# Swaps in an antibody against ribosomal protein bS16

The target, small ribosomal subunit protein bS16: MLMIRLSRRGARKQPHYRIVVIEKDRARDGRSVEVVGTYNPRTNPGSIELKRERVEYWVSKGAQMSDRVKKLWDKTPAAPASVA

The starting antibody Fv: VH: QVQLVQSGAEVKKPGSSVKVSCKASGGSLSGVIIHWVRQAPGQGLEWMGGIFPTDGLTDYNQRFKGRVTITADESTSTAYMELSSLRSEDTAVYYCARIKFSLFRKTYEAYWGQGTLVTVSS VL: DIVMTQTPLSLSVTPGQPASISCRSSQSILILFGIYMLHWYLQKPGQSPQLLIYFASNRYSGVPDRFSGSGSGTDFTLKISRVEAEDVGVYYCMQGFGGSDTFGQGTKLEIK

Modelled complex:
Amino acid sequence: MLMIRLSRRGARKQPHYRIVVIEKDRARDGRSVEVVGTYNPRTNPGSIELKRERVEYWVSKGAQMSDRVKKLWDKTPAAPASVA
Amino acid sequence: QVQLVQSGAEVKKPGSSVKVSCKASGGSLSGVIIHWVRQAPGQGLEWMGGIFPTDGLTDYNQRFKGRVTITADESTSTAYMELSSLRSEDTAVYYCARIKFSLFRKTYEAYWGQGTLVTVSS
Amino acid sequence: DIVMTQTPLSLSVTPGQPASISCRSSQSILILFGIYMLHWYLQKPGQSPQLLIYFASNRYSGVPDRFSGSGSGTDFTLKISRVEAEDVGVYYCMQGFGGSDTFGQGTKLEIK
């Protein structure tokens, strides 16, 4: 099962997160993890970077968002439609 | 307007490789996936894999594991599909398709190339 | 792989009459946001596939309103309210959920 969740980075007491796609059963794939964003709660306001189109791609493949990622998703604006 | 133009037909011998190109002109590649789909004579459509041209992330049909390589050159808006160790059952028309969608906005764009016939025979 | 089963595999229709094509998935293709990753394509003779319906029920740009898609769970339907001569070809349903995209076997529509 694909999951999109926070992965903690940064120093103790100064957390910084990556937002990652992982496969529970795909440990040996070499490409089982993609970083689709970052979250820095230490900035004011907290800094959120999301590759929204990539998140939507993985969701289209059945990925589930953790509750924390879903909250961050809801706080970021949707990108405008592409201009062809 | 978005257009996808593929390389010309090829005749190959068993055991060789083929590399088909797909130039996707007339639009931004941001968020775009280039898919490869093939169709053997008289048969249905079979997905082979896809690529995000902007950073090279690929997703492959496991049935082609180890034989298909999909690449892209963002600067020329061209994607490539290479199929190795060709067999007679790989005779097919190979299509590229440019797909972009948003689940949140419920939008979907789909553009297809003209197809490339690859014939594998002794 | 998710198997997509179309019925019928062949359909002969008098011009002006309705047509209906069924597609069944071997498992749910529902994702977050309440969307089914189910699409319908038409391949006219000698042409590349062209998209008709995306996300089960949304008509693609430029597709006539006589085409409609519906369905839920694992059962999906493409309807043509009045078949025209230009509708001849092979119709495919396609799912984009899971590891590999898969297509149904195709439904050949002919005018009688």
């Amino acid at each position: 099962m694909l999951m999109i969740r926070l992965s903690r980075r940064g120093a103790r007491k100064q957390p910084h997160y990556r937002i990652v796609v992982i496969e529970k059963d795909r440990a040996r794939d070499g490409r089982s993890v993609e970083v689709v964003g970052t979250y820095n709660p230490r900035t004011n306001p907290g800094s959120i970077e999301l590759k929204r189109e990539r998140v939507e791609y993985w969701v289209s493949k059945g990925a589930q968002m953790s509750d924390r990622v879903k909250k961050l998703w809801d706080k970021t604006p949707a990108a405008p439609a592409s201009v062809a | 307007q978005v257009q996808l133009v593929q390389s010309g037909a090829e005749v190959k011998k068993p055991g060789s490789s083929v590399k088909v190109s797909c130039k996707a002109s007339g639009g931004s590649l941001s968020g775009v996936i280039i898919h490869w789909v093939r169709q053997a004579p008289g048969q249905g459509l079979e997905w082979m894999g896809g690529i995000f041209p902007t950073d090279g992330l690929t997703d492959y049909n496991q049935r082609f594991k180890g034989r298909v390589t999909i690449t892209a050159d963002e600067s020329t808006s061209t994607a490539y599909m290479e199929l190795s160790s060709l067999r007679s059952e790989d005779t097919a028309v190979y299509y590229c398709a440019r797909i972009k969608f948003s689940l949140f906005r419920k939008t979907y764009e789909a553009y297809w190339g003209q197809g490339t016939l690859v014939t594998v025979s002794s | 792989d998710i198997v997509m089963t179309q019925t019928p595999l062949s359909l002969s229709v008098t011009p002006g009459q309705p047509a209906s094509i069924s597609c069944r998935s071997s498992q749910s293709i529902l994702i977050l946001f309440g969307i089914y990753m189910l699409h319908w394509y038409l391949q006219k003779p000698g042409q590349s596939p062209q998209l008709l319906i995306y996300f089960a029920s949304n008509r693609y740009s430029g597709v006539p309103d006589r085409f409609s898609g519906s369905g839920s769970g694992t059962d999906f339907t493409l309807k043509i309210s009045r078949v025209e001569a230009e509708d001849v070809g092979v119709y495919y349903c396609m799912q984009g959920f899971g590891g590999s995209d898969t297509f149904g076997q195709g439904t050949k529509l002919e005018i009688k």

The site centres on the target's Glu53 to Lys61 helix, with Glu34, Trp73 and the loops Gly62 to Met65 and Ala78 to Ala81 around it. Binder residues are marked VH or VL, and all others are the target's. Numbering is sequential along each chain.

Nothing here is measured; all structures and binding outcomes are computed. Each variant is compared with the template, the best design so far.

## The VH loops along the helix

Q: What is the best estimate of how VH Leu103Phe affects binding?

A: It weakens it, by this estimate. The CDR-H3 leucine lies against Glu56, Val59 and Ser60, with a backbone hydrogen bond to Glu56. The variant cannot be placed reliably, perhaps because a rigid ring is too bulky here. The template keeps leucine.

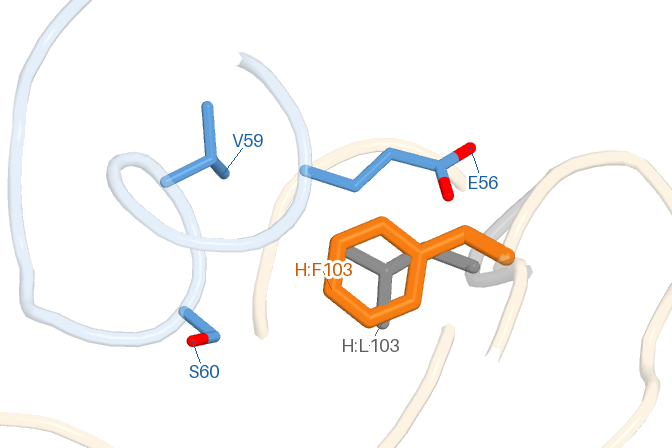
VH Leu103Phe beside Glu56, Val59 and Ser60, with the old side chain gray, the new one orange and target residues blue. Dashes in these pictures mark polar contacts in a single prediction; a bond that most other predictions lack is treated as absent in the text.

Q: Would VH Gly31Phe compromise the hold on the target?

A: Yes, severely, the prediction says. This CDR-H1 glycine hydrogen-bonds to Glu53 through its backbone, while the variant's position is uncertain. A large side chain may crowd the helix or distort the loop. Glycine stays.

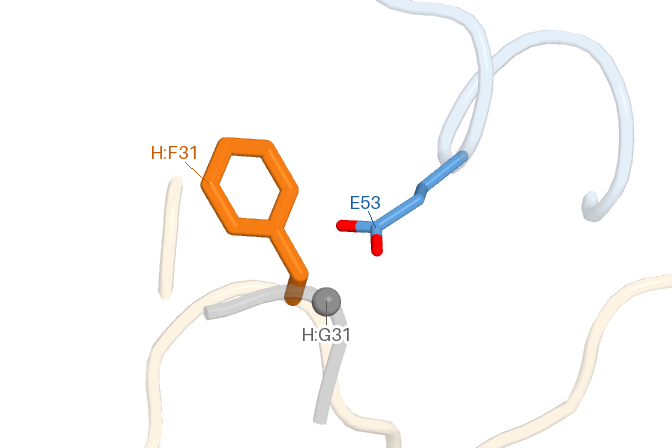
VH Gly31Phe near Glu53, overlaid on the earlier design's pose.

Q: Where does VH Leu57Phe belong: stronger binder, weaker binder or no change?

A: Stronger binder, as modelled. In CDR-H2, leucine touches only Arg54, whereas phenylalanine also reaches Glu34, Tyr57 and Trp58. Elsewhere, VL Leu32 gains Met65. Wider packing against an aromatic patch plausibly helps in this setting, and the variant becomes the template.

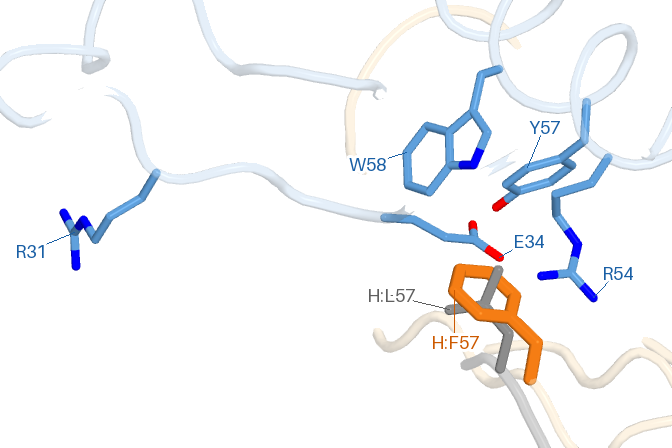
VH Leu57Phe with Arg31, Glu34, Arg54, Tyr57 and Trp58.

Q: What's the verdict on VH Ser30Lys + VH Ser102Tyr?

A: Neutral, with predicted binding about the same. Serine and lysine alike only graze Glu53. In CDR-H3, tyrosine trades a faint contact with Glu56 for packing against Ala79, apparently to little benefit. Neither swap is kept.

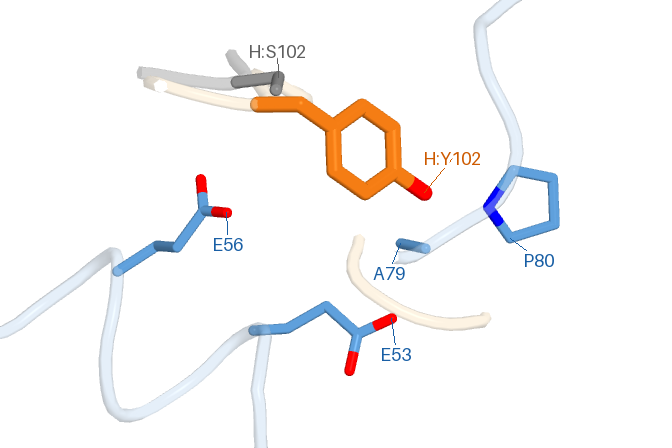
VH Ser102Tyr with Glu53, Glu56, Ala79 and Pro80.

## Around Arg54 and Val59

Q: Is VH Asp55Gln estimated to strengthen, weaken or preserve binding?

A: To weaken it. The CDR-H2 aspartate forms a salt bridge with Arg54, which neutral glutamine merely rests against. VH Phe57 also loses Tyr57 and Trp58. The charge pair probably matters, and aspartate remains.

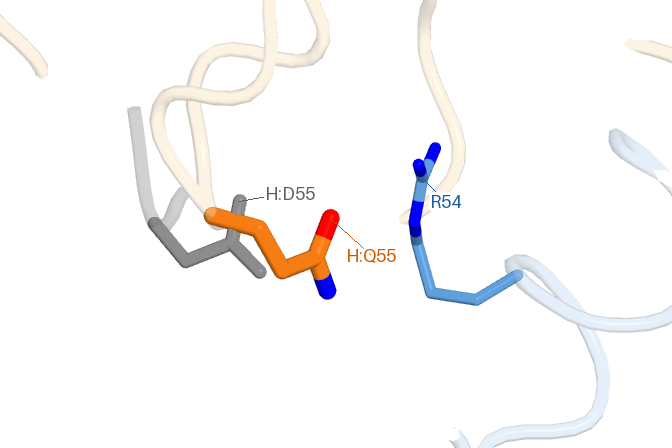
VH Asp55Gln beside Arg54.

Q: Is VH Phe57Thr likely to loosen the binder's hold?

A: Yes, a looser hold is expected. Small, polar threonine retains Arg54 but gives up Glu34, Tyr57 and Trp58, and the neighbouring VH Asp55 salt bridge disappears. A larger hydrophobic side chain seems to suit this spot, so phenylalanine stays.

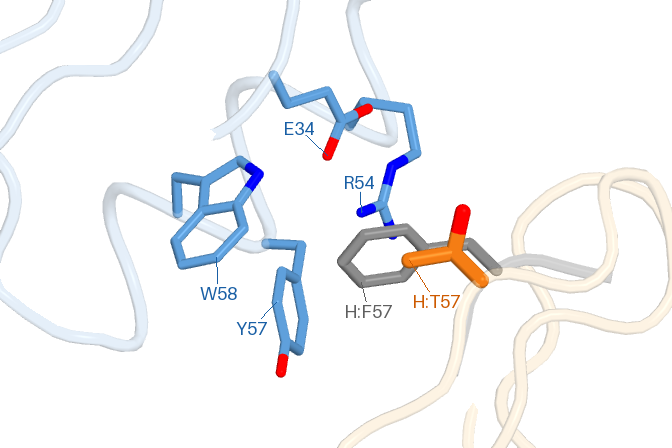
VH Phe57Thr with Glu34, Arg54, Tyr57 and Trp58.

Q: Which bin takes VH Leu29Phe + VL Ile31Asn: stronger, weaker or unchanged?

A: Stronger, by prediction. Neither residue at VH 29 touches the target steadily. In CDR-L1, asparagine keeps isoleucine's contact with Val59 but drops Ser60. Meanwhile, VH Phe104 gains a backbone hydrogen bond to Glu56 and packing with Ala78, and VL Phe33 reaches Met65. The loops may settle differently, though neither swap can be credited alone. Both enter the template.

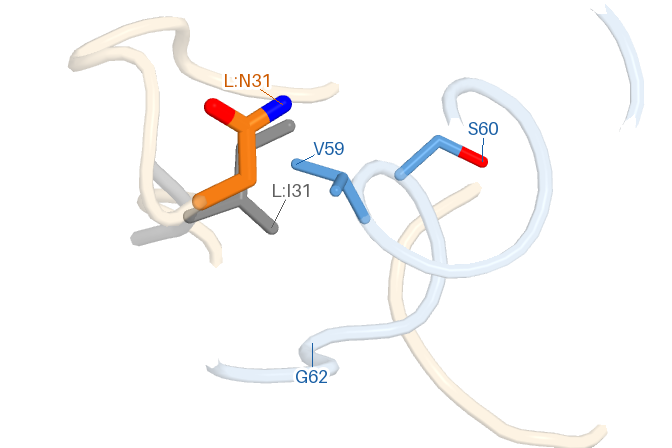
VL Ile31Asn with Val59, Ser60 and Gly62.

Q: How does VH Asp55Leu fare?

A: Unfavourably, with weaker computed binding. Leucine removes a negative charge near the like-charged Glu34, but reduces the Arg54 salt bridge to simple packing. Among other shifts, VH Phe57 trades Arg54 for Val33, and VH Asp59 loses its hydrogen bond to Tyr57. The bridge appears to outweigh the repulsion, and aspartate is retained.

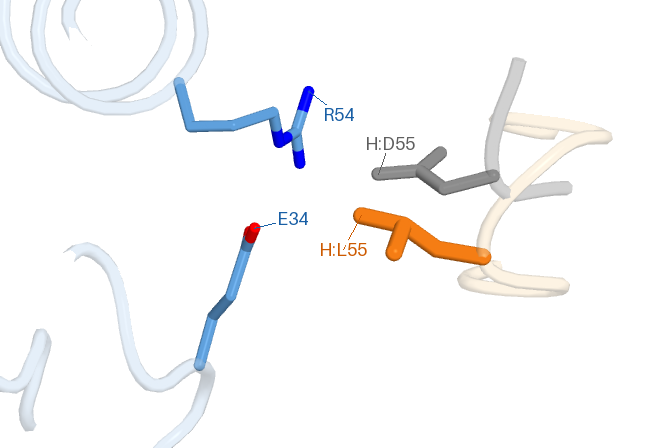
VH Asp55Leu with Glu34 and Arg54.

## The helix from Arg54 to Lys61

Q: What is the estimate for VH Ser28Asn + VH Leu103His?

A: Much weaker binding, by this estimate. VH Ser28 has no lasting target contact, whereas VH Leu103 sits on Glu56, Val59 and Ser60. No dependable arrangement emerges for the variant. Given the earlier phenylalanine result, replacing leucine with a ring is the likelier cause, but this pair cannot establish that. Both are dropped.

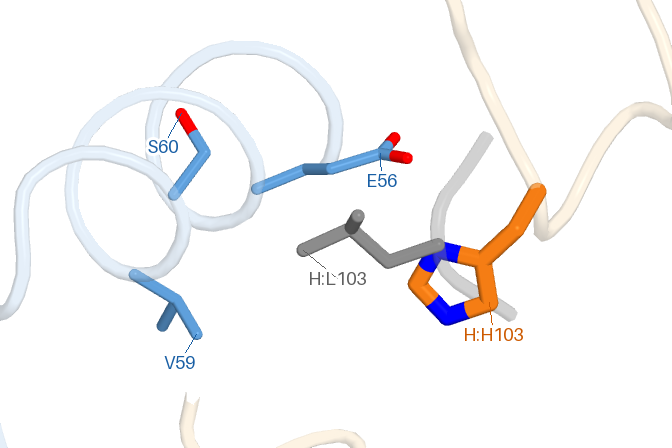
VH Leu103His with Glu56, Val59 and Ser60.

Q: Would VH Ile33Arg compromise the hold?

A: Unlikely; the hold is predicted to tighten. This CDR-H1 position meets Tyr57 before and after, and VL Leu32 loses Val59. Arginine can lie flat against aromatic rings, but the contacts do not explain the gain. The swap joins the template.

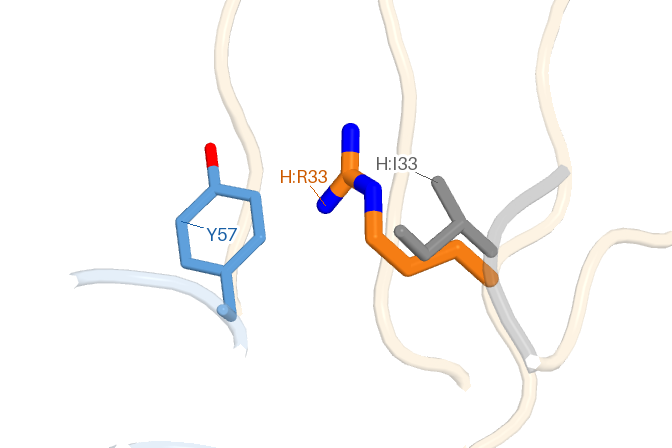
VH Ile33Arg beside Tyr57.

Q: On this template, does VH Asp55Gln count as stronger, weaker or unchanged?

A: Weaker again, as modelled. Glutamine touches Arg54 without a salt bridge, and relief from Glu34's charge apparently cannot compensate. VL Leu32 regains Val59, while VH Arg33 comes close to the similarly positive Lys61. The template stands.

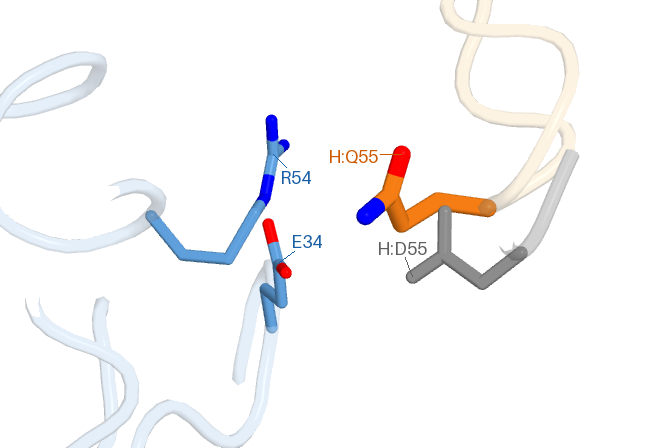
VH Asp55Gln with Glu34 and Arg54.

Q: What's the verdict on VH Phe52Trp + VL Phe97Ser?

A: Neutral; computed binding hardly moves. In CDR-H2, the larger tryptophan adds Glu53 to existing contacts with Arg54 and Tyr57. In CDR-L3, serine gives up packing against Lys61 and Gly62, only brushing Ser60 and Lys61. A gain may offset a loss, or both may be minor. Neither is carried forward.

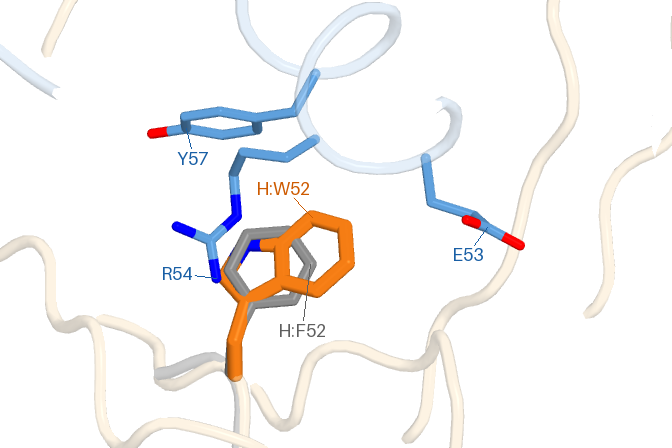
VH Phe52Trp with Glu53, Arg54 and Tyr57.

Q: Does VL Gly96Tyr strengthen, weaken or preserve binding?

A: It weakens it, by this estimate. The CDR-L3 glycine's backbone hydrogen bond to Lys61 gives way to tyrosine packing against Tyr57 and Ser60. VL Gly98 and VL Gly99 gain backbone bonds to Lys61, so lost contacts alone are a poor explanation. The loop may need glycine's flexibility, and the template keeps it.

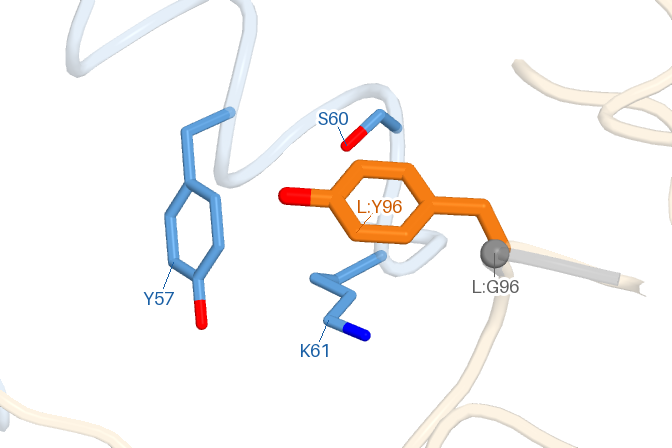
VL Gly96Tyr with Tyr57, Ser60 and Lys61.

## The CDR-H2 and CDR-L1 flanks

Q: Would VH Asp55Tyr + VH Phe57Tyr loosen the grip on the target?

A: Yes, greatly, according to the prediction. VH Tyr55 touches Arg54 but cannot pair with its charge. VH Tyr57 keeps Trp58 and gains Val33, while leaving the target's Arg54 and Tyr57. VL Phe97 also loses Lys61. The missing salt bridge probably contributes, though the two swaps' effects cannot be separated. Neither is adopted.

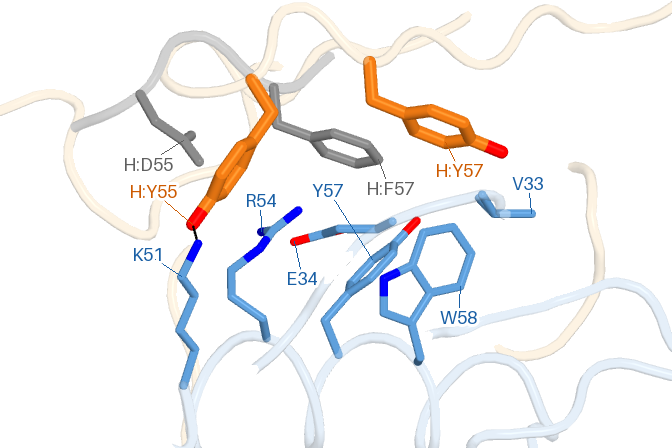
VH Asp55Tyr + VH Phe57Tyr with the target's Val33, Glu34, Lys51, Arg54, Tyr57 and Trp58.

Q: Where does VH Phe57Leu fall: stronger, weaker or no change?

A: Essentially no change in predicted binding. Leucine holds Trp58 but loses Arg54 and Tyr57, and VH Arg105 leaves Ala81. The ring's earlier advantage may therefore depend on the surrounding sequence. Phenylalanine remains in the template.

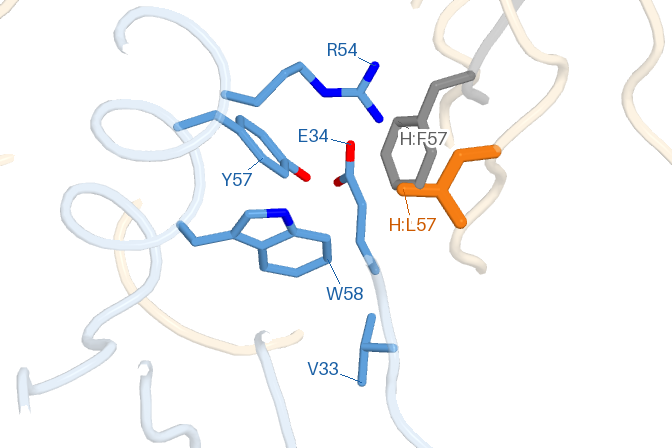
VH Phe57Leu with Val33, Glu34, Arg54, Tyr57 and Trp58.

Q: What's the call on VL Asn31Leu?

A: Unfavourable, with far weaker binding expected. Asparagine rests against Val59, while the leucine variant has no trustworthy placement. Since isoleucine is accommodated here in the starting design, shape or loop conformation is a likelier cause than hydrophobicity alone. Asparagine stays.

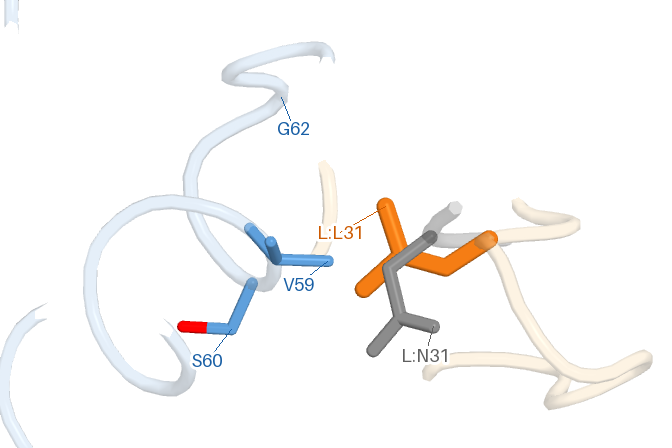
VL Asn31Leu with Val59, Ser60 and Gly62.

## The whole interface

The best design carries VH Leu29Phe + VH Ile33Arg + VH Leu57Phe + VL Ile31Asn. It is predicted to bind far better than the start, with moderate confidence in the modelled interface.

Its sequence: VH: QVQLVQSGAEVKKPGSSVKVSCKASGGSFSGVRIHWVRQAPGQGLEWMGGIFPTDGFTDYNQRFKGRVTITADESTSTAYMELSSLRSEDTAVYYCARIKFSLFRKTYEAYWGQGTLVTVSS VL: DIVMTQTPLSLSVTPGQPASISCRSSQSILNLFGIYMLHWYLQKPGQSPQLLIYFASNRYSGVPDRFSGSGSGTDFTLKISRVEAEDVGVYYCMQGFGGSDTFGQGTKLEIK

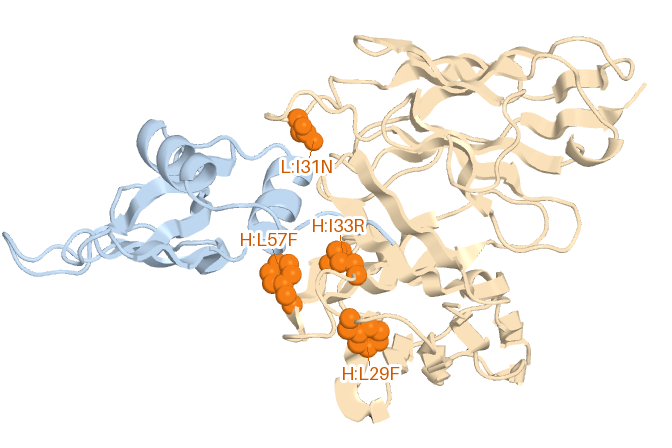
The final complex, with the target pale blue, the binder pale orange and changed side chains as orange spheres.

The predictions favour a negative charge at VH 55 facing Arg54, and leucine at VH 103 against Glu56, Val59 and Ser60. VH 57 suits a sizeable hydrophobic residue near Trp58: phenylalanine, or about equally leucine in the final setting. They also favour arginine at VH 33 beside Tyr57, and asparagine at VL 31, introduced together with VH Phe29. Around Lys61, the modelled interface retains a salt bridge from VL Asp101 and backbone bonds from VL Gly96 and VL Gly98.

The same predictions argue against neutral replacements at VH 55, rings at VH 103, threonine at VH 57, leucine at VL 31, and bulky aromatics in place of the glycines at VH 31 and VL 96.